# Fitting a minibinder to a DUF892 family protein

A lone tyrosine sits among the leucines, alanines and scattered polar residues of a helical surface on a DUF892 family protein from an Armatimonadota bacterium. That surface is the target of a 72-residue minibinder. Every structure and effect on binding here comes from prediction, and none has been measured.

Target sequence: MTTTVIDTPVNAAELPELIRERINRYLDDAIALEAAGVTGLKDMVGEATQPEDAALFQEHLAQTESQKRRLEVRLAELGGTSNKLKDVMNKIGMAATDLLHVGKDSEDKATRNLIQAYSIENAEIATYESLYAAASAVGDTKTALLAREIQAEEELAAKKIFARVSPNASIAIRVGVSEGRH

Starting binder: DLDPLDRAVDRARAALDALKDFARSNGGFFDDDDFDDFFDDDSDSLGFFLGIAFNFNDDMLEFLREYRELRQ

This is the structural model for those sequences.
């Protein structure tokens, strides 16, 4: 083992083969995670009951598509190919169809979607902190910077999404009280 | 030079712990004892997504620990 992998900044082409294969696997996993997010956000745009929330989900959908593409570019720069994307997308699509569309009131679904989106963003924040730590440890400066950039985008999105939870819960309560008074 | 690597391990551990705490707040499907059973038929799409994220973060922590040992 040489010390050049840890102690110096390197570009993707200079990483030892074993380290590059490990980072490629993590990038592939991150790509699959963002692809699942794209699928979920598309559904949430269509299911939003408030125009502000549809716009927020559409804005974040565009961010998520950009994040996925930036990760794909980085994976390609390291000579990797995406191997998990189709499998994960199929599993996510099946689960989302079965669970999100069964018997839910539109107002309850809108609030649940905001909570789910917030949960997803927090999981992604943790994921990119870990990717930053791993890339930094092995001297993959480009992947580390990408992880930090995406993490900042997810942190802002999480704040915007969380701010919408309370208004939507209030709407759902008002509708429920109106319908259930008797 | 292990100081940057020690910080990387600490960051990865903190991220994994935060994900575990968040998953527990959302229904307990991701308790340490039952996490590998994420693909139970009762899982919803949020549970499935959080399981993917947990596996990713766990693999990362194990990688960093292995890498640190190789450097010692």
């Amino acid at each position: 083992m040489t010390t050049t992998v840890i102690d110096t900044p390197v570009n993707a082409a200079e990483l030892p083969e074993l380290i590059r294969e490990r980072i490629n696997r993590y990038l592939d996993d991150a790509i699959a995670l963002e692809a699942a997010g794209v699928t979920g956000l598309k559904d949430m745009v269509g299911e939003a009951t408030q125009p502000e929330d549809a716009a927020l989900f559409q804005e974040h959908l565009a961010q998520t598509e950009s994040q996925k593409r930036r990760l794909e570019v980085r994976l390609a720069e390291l000579g990797g190919t995406s191997n998990k994307l189709k499998d994960v997308m199929n599993k996510i699509g099946m689960a989302a169809t079965d669970l999100l569309h069964v018997g839910k009131d539109s107002e309850d679904k809108a609030t649940r979607n905001l909570i789910q989106a917030y949960s997803i963003e927090n999981a992604e924040i943790a994921t990119y902190e870990s990717l930053y730590a791993a890339a930094s440890a092995v001297g993959d400066t480009k992947t580390a910077l990408l992880a930090r950039e995406i993490q900042a985008e997810e942190e802002l999105a999480a704040k915007k999404i969380f701010a919408r939870v309370s208004p939507n819960a209030s709407i759902a309560i008002r509708v429920g009280v109106s319908e259930g008074r008797h | 030079d292990l100081d940057p690597l020690d910080r990387a391990v600490d960051r990865a551990r903190a991220a994994l712990d935060a994900l575990k705490d968040f998953a527990r707040s959302n229904g307990g499907f991701f308790d340490d004892d039952d996490f590998d059973d994420f693909f139970d038929d009762d899982s919803d799409s949020l549970g499935f997504f959080l399981g993917i994220a947990f596996n990713f973060n766990d693999d990362m922590l194990e990688f960093l620990r292995e890498y640190r040992e190789l450097r010692q």

The binder lays its first and third helices against the site, with the third covering that tyrosine, target Tyr26. Each round mutates the binder and compares the result with the baseline, the best design so far.

## Round 1: Ala8Tyr/Phe56Asp

Ala8Tyr/Phe56Asp is classed as affinity-reducing in the prediction, so the baseline stands. Binder Ala8 rests on target Ala133, and binder Phe56 on target Tyr26, Asp29 and Thr127. The mutant has no reliable docked position. Tyrosine may crowd the first spot, while aspartate trades a hydrophobic ring for a negative charge that target Asp29 could repel.

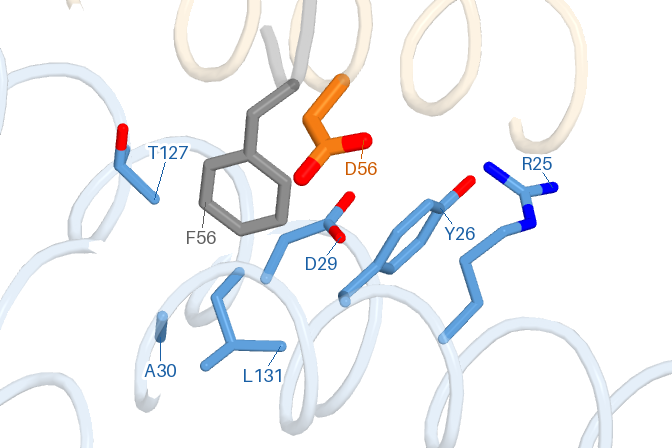
Phe56Asp near target Tyr26, Asp29 and Thr127, with the old side chain gray, the new one orange and target residues blue. Dashes in these pictures mark polar contacts in a single prediction; the discussion ignores those that don't recur across predictions.

## Round 2: Ala12Ile/Ala15Asn/Asn26Glu

The complex bearing Ala12Ile/Ala15Asn/Asn26Glu is predicted to be tighter, and it becomes the baseline. On the first helix, Ile12 packs against target Ser130, which alanine only grazed. Asn15 keeps alanine's contact with target Ala126 and adds hydrogen bonds to that residue's backbone and to target Ser130. Binder Glu26, like the asparagine before it, just brushes the target. The added packing and hydrogen bonds are both plausible sources of the gain.

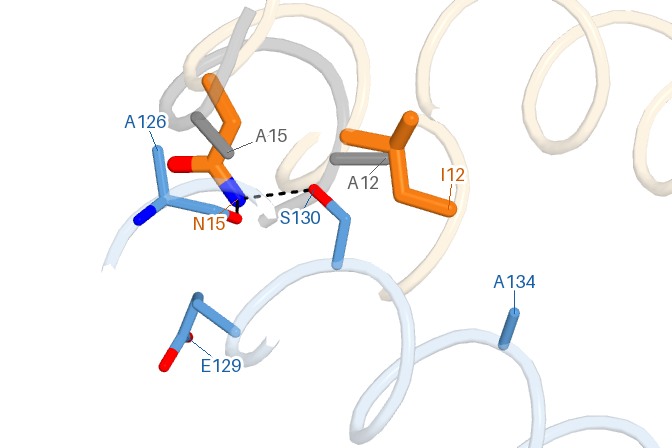
Ala15Asn and Ala12Ile beside target Ala126, Glu129 and Ser130.

## Round 3: Ser43Asn/Leu46Val/Phe49Met/Tyr67Leu

Were the binder to take on Ser43Asn/Leu46Val/Phe49Met/Tyr67Leu, the expected result would be a large loss of binding. The set is dropped. Binder Ser43 is a peripheral loop residue, but the others line the third helix: Leu46 meets target Gln116 and Ser119, Phe49 covers a patch around target Ala36 and Ile120, and Tyr67 lies on target Ile19 and Val138. With no dependable pose for the mutant, the damage cannot be traced to one position.

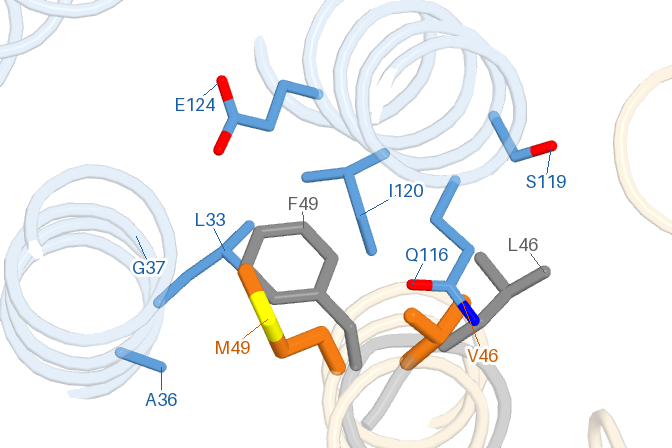
Phe49Met and Leu46Val near target Leu33, Ala36, Gln116 and Ile120.

## Round 4: Phe49Leu/Phe63Gln/Leu70Ser

The short verdict on Phe49Leu/Phe63Gln/Leu70Ser is "much worse" for predicted binding, and the baseline holds. Again, no convincing complex emerges. Besides changing position 49, the set removes binder Phe63 from target Leu18, Ile19, Arg22, Tyr26 and Val138, and binder Leu70 from target Leu15. Putting polar side chains on this largely greasy patch is a likely cost.

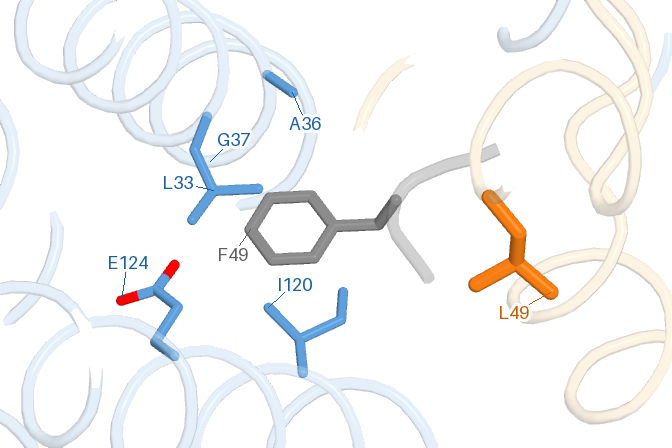
Phe49Leu, laid onto the earlier design's pose, near target Leu33, Ala36 and Ile120.

## Round 5: Ser45Glu

Ser45Glu is predicted to enhance affinity and is carried forward. At the start of the third helix, serine only skims target Leu99 and Gln116, whereas the longer glutamate hydrogen-bonds to Gln116. Elsewhere, binder Asp59 gains a hydrogen bond to target Tyr26, and binder Asn57 loses one to target Thr127. This single mutation earns the credit, though it may work partly through those distant adjustments.

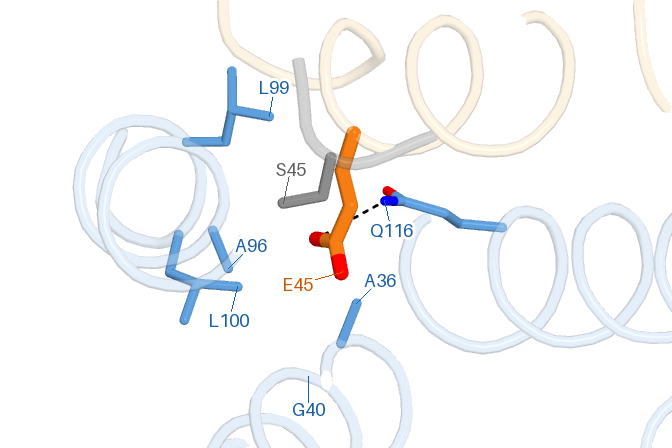
Ser45Glu near target Leu99 and Gln116.

## Round 6: Phe22Gln/Phe56Leu

With Phe22Gln/Phe56Leu, the modelled complex is likely tighter, making this the new baseline. Binder Gln22 keeps phenylalanine's packing on target Ser119 and adds a hydrogen bond to its backbone. Leu56 stays hydrophobic and still covers target Tyr26, Asp29 and Thr127, exchanging target Leu131 for Ala30. The whole binder also shifts, restoring the bond from its Asn57 to target Thr127 but bringing its Glu45 near the like-charged target Asp43.

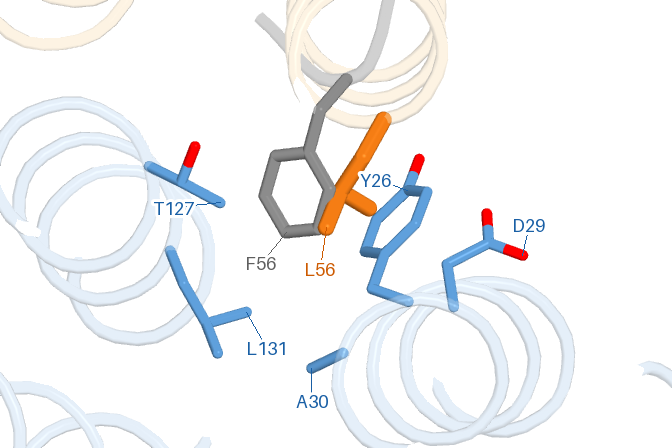
Phe56Leu among target Tyr26, Asp29, Ala30, Thr127 and Leu131.

## Round 7: Ile12Arg/Leu56Met

Adopting Ile12Arg/Leu56Met would be expected to weaken binding sharply, so neither is kept. Binder Ile12 sits against target Ser130 and binder Leu56 beside target Tyr26, but the mutant finds no trustworthy pose. A long, charged arginine may fit poorly where compact residues have served, though the more flexible methionine could also contribute.

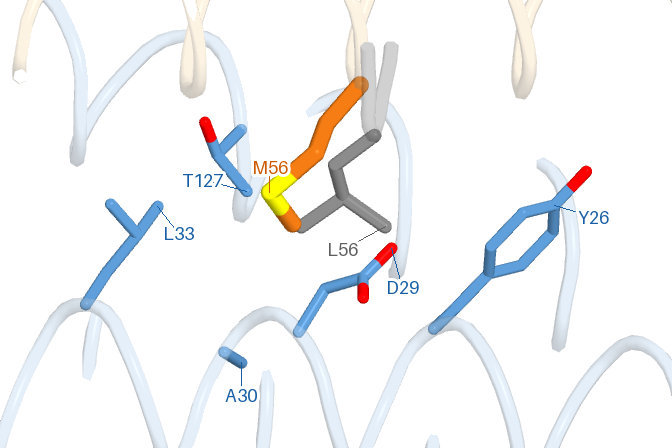
Leu56Met near target Tyr26, Asp29, Ala30 and Thr127.

## Round 8: Arg11Ile/Glu45Pro

In a word, the prediction for Arg11Ile/Glu45Pro is "better", and both join the baseline. Binder position 11 gives up a salt bridge to target Glu129, but isoleucine packs on both that residue and target Ala133. Binder Asn15 now hydrogen-bonds to Glu129. Pro45 makes only slight contact, with target Ala95, yet it removes the charge near target Asp43, and proline often suits the start of a helix. Better packing and less repulsion may together outweigh the lost salt bridge.

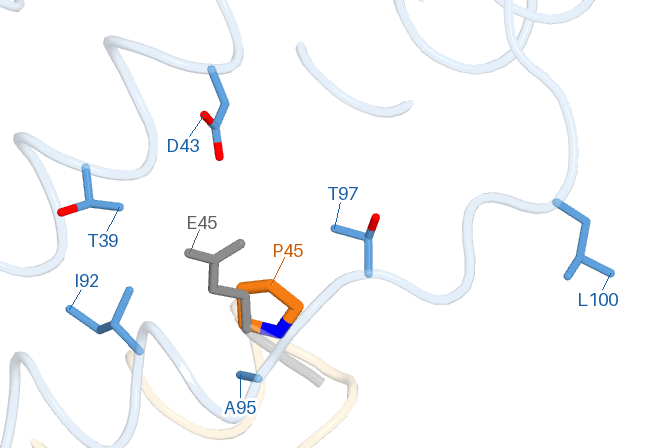
Glu45Pro near target Asp43, Ile92 and Ala95.

## Round 9: Leu46Val/Phe49Gln/Asn55Arg

Leu46Val/Phe49Gln/Asn55Arg comes out affinity-neutral in the prediction and is not adopted. Val46 meets target Gln116 as leucine did. Gln49 retains target Ala36 and Ile120 while letting go of target Leu33 and Glu124. Binder position 55 has no lasting contact either way. A ring at 49 thus seems dispensable here, which points suspicion at the other mutations of rounds 3 and 4.

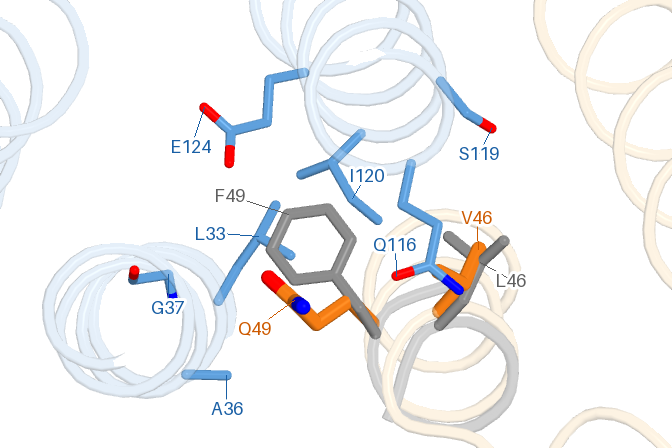
Phe49Gln and Leu46Val near target Ala36, Gln116 and Ile120.

## Round 10: Ile12Phe/Asp44Ser/Phe48Ile

The complex with Ile12Phe/Asp44Ser/Phe48Ile is predicted to be far looser, leaving the baseline in place. Phe12 still contacts target Ser130, loop position 44 remains marginal, and Ile48 keeps target Lys91 and Ile92 but loses target Val88. The binder moves, however, parting its Asn15 from target Glu129 and its Met60 from target Ala134. One reading is that a ring at position 12 is too bulky and nudges the helices out of place.

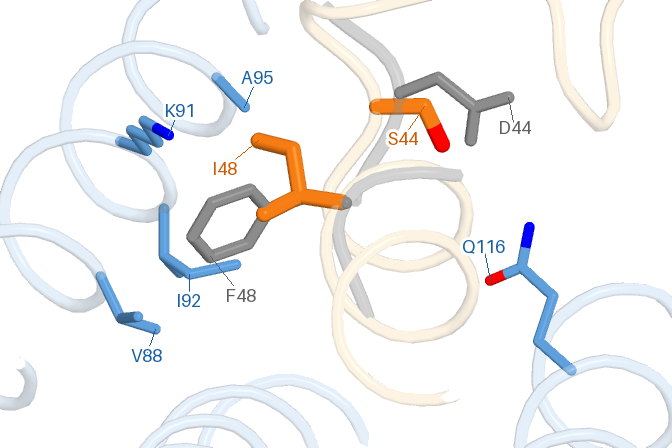
Phe48Ile and Asp44Ser near target Val88, Lys91, Ile92 and Ala95.

## Round 11: Ser43Gly

If the binder took on Ser43Gly, predicted binding would hardly change, so serine stays. This loop residue only grazes target Ala95 and Asp98, and glycine makes no consistent contact. The serine side chain appears to contribute little.

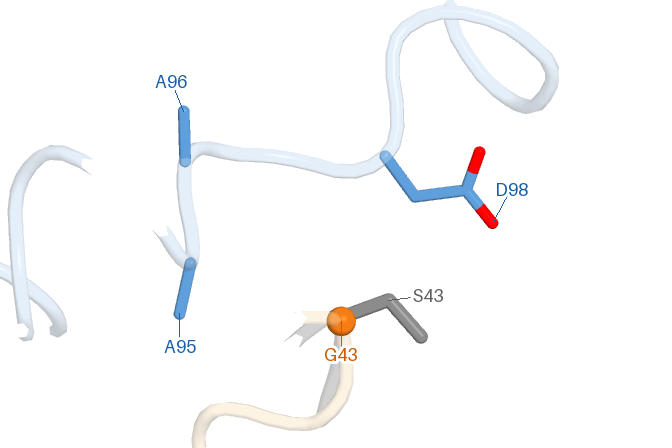
Ser43Gly near target Ala95 and Asp98.

## Round 12: Asn15Ala/Gln22Phe

One word sums up the computed effect of Asn15Ala/Gln22Phe: worse. This return to two starting residues is discarded. Ala15 still touches target Ala126 but cannot hydrogen-bond to its backbone or to target Glu129 and Ser130. Binder Phe22 gives up target Ser119 for packing on target Asn122 and Ala123. The loss of the asparagine's network is an attractive explanation, although the two mutations are not separated.

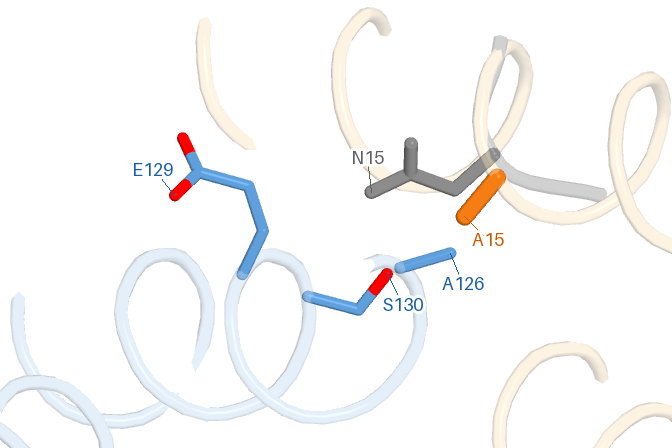
Asn15Ala beside target Ala126, Glu129 and Ser130.

## Round 13: Phe48Lys/Leu56Phe

The predicted class for Phe48Lys/Leu56Phe is affinity-neutral, and the baseline is unchanged. Lys48 loses target Val88 but still lies along target Lys91 and Ile92, presumably using its hydrocarbon stem. Phe56 keeps leucine's contacts and also reaches target Ala30 and Leu33. Either both swaps are tolerated or their effects cancel.

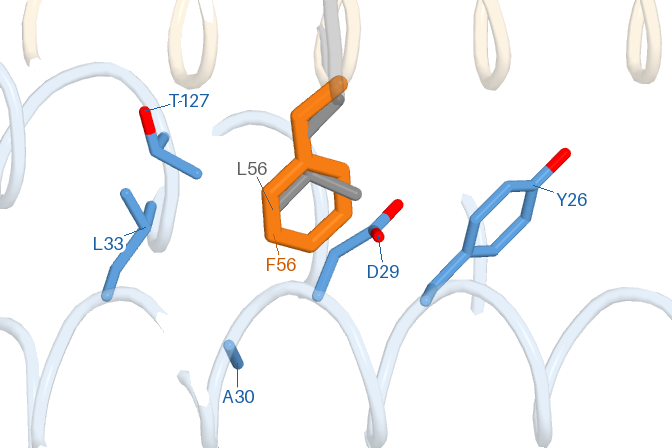
Leu56Phe among target Tyr26, Asp29, Ala30, Leu33 and Thr127.

## Round 14: Leu5Tyr/Ile11Thr/Asp42Ser/Leu46Glu

Leu5Tyr/Ile11Thr/Asp42Ser/Leu46Glu likely gives a looser complex in the model and is set aside. Tyr5 gains packing and a backbone hydrogen bond at target Ala137, and Glu46 adds a hydrogen bond to target Ser119. Thr11 keeps isoleucine's partners, while loop position 42 loses only faint contacts. These contacts do not explain the decline, though polar groups at 11 and 46 may pay a price for shedding water.

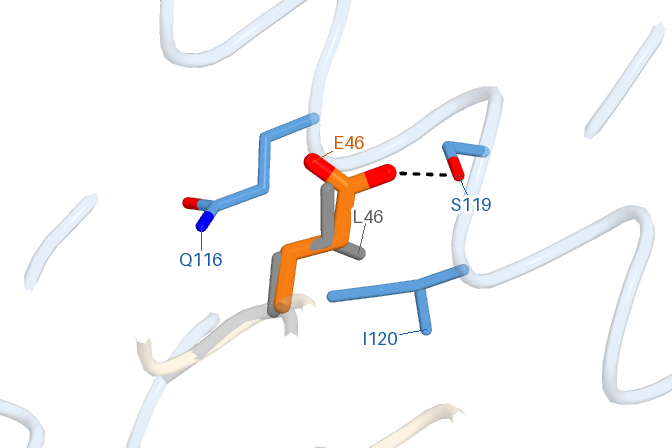
Leu46Glu near target Gln116, Ser119 and Ile120.

## Round 15: Asp3Glu/Gln22Ile/Leu46Val/Phe49Gln

Giving the binder Asp3Glu/Gln22Ile/Leu46Val/Phe49Gln is expected to improve binding, and all four are kept. Position 3 has no stable contact before or after, and Val46 and Gln49 behave as in round 9. Binder Ile22 trades a hydrogen bond for broader packing across target Ser119, Asn122 and Ala123. Binder Glu26 also settles on target Ser119, and binder Leu50 on target Ile120. Given the neutral round 9, Ile22 is the likeliest contributor, but it is never tested alone.

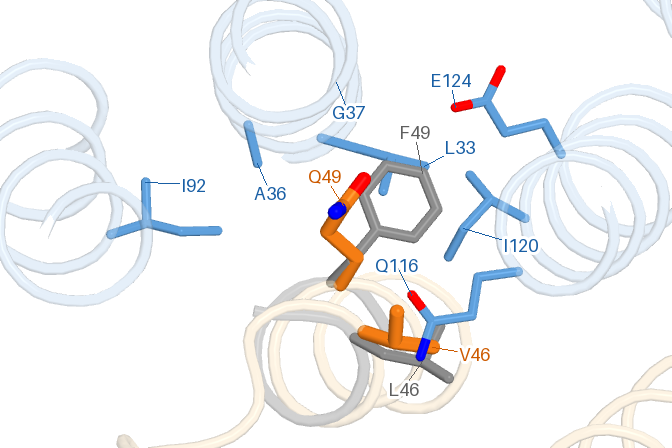
Phe49Gln and Leu46Val near target Ala36, Gln116 and Ile120.

## What this target wants

The round 15 design is the best overall, with a confidently modelled interface and much better predicted binding than the start.

Final binder: DLEPLDRAVDIIRANLDALKDIARSEGGFFDDDDFDDFFDDDSDPVGFQLGIAFNLNDDMLEFLREYRELRQ

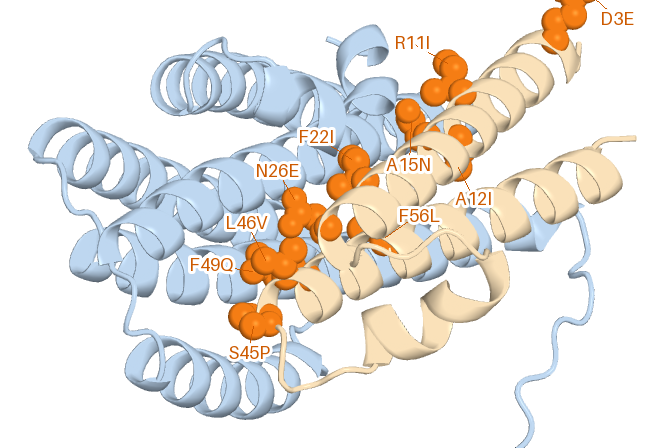
The whole final complex, with the target pale blue, the binder pale orange and side chains that differ from the start as orange spheres.

On the third helix, the predictions favor a hydrophobic stripe. Binder Leu56 (or phenylalanine), Met60 and Phe63 surround target Tyr26, while Tyr67 and Leu70 cover the patch around target Leu15. Polar support comes from binder Asn57, bonding to target Thr127 and Ser130, and binder Glu66, pairing with target Arg22. Binder Met60, Asn57 and Glu66 are never varied, so their importance is inferred from contacts alone.

On the first helix, the favored designs carry isoleucine at 11, 12 and 22, with Asn15 hydrogen-bonding to target Ala126, Glu129 and Ser130. Farther along, proline suits binder position 45, and positions 43, 48 and 49 appear to allow some freedom.

The predictions argue against bulky residues at binder positions 8 and 12, a negative charge at 56, and smaller or more polar replacements at 63, 67 and 70. Each warning comes from combined mutations, so it marks a suspect rather than a proven cause.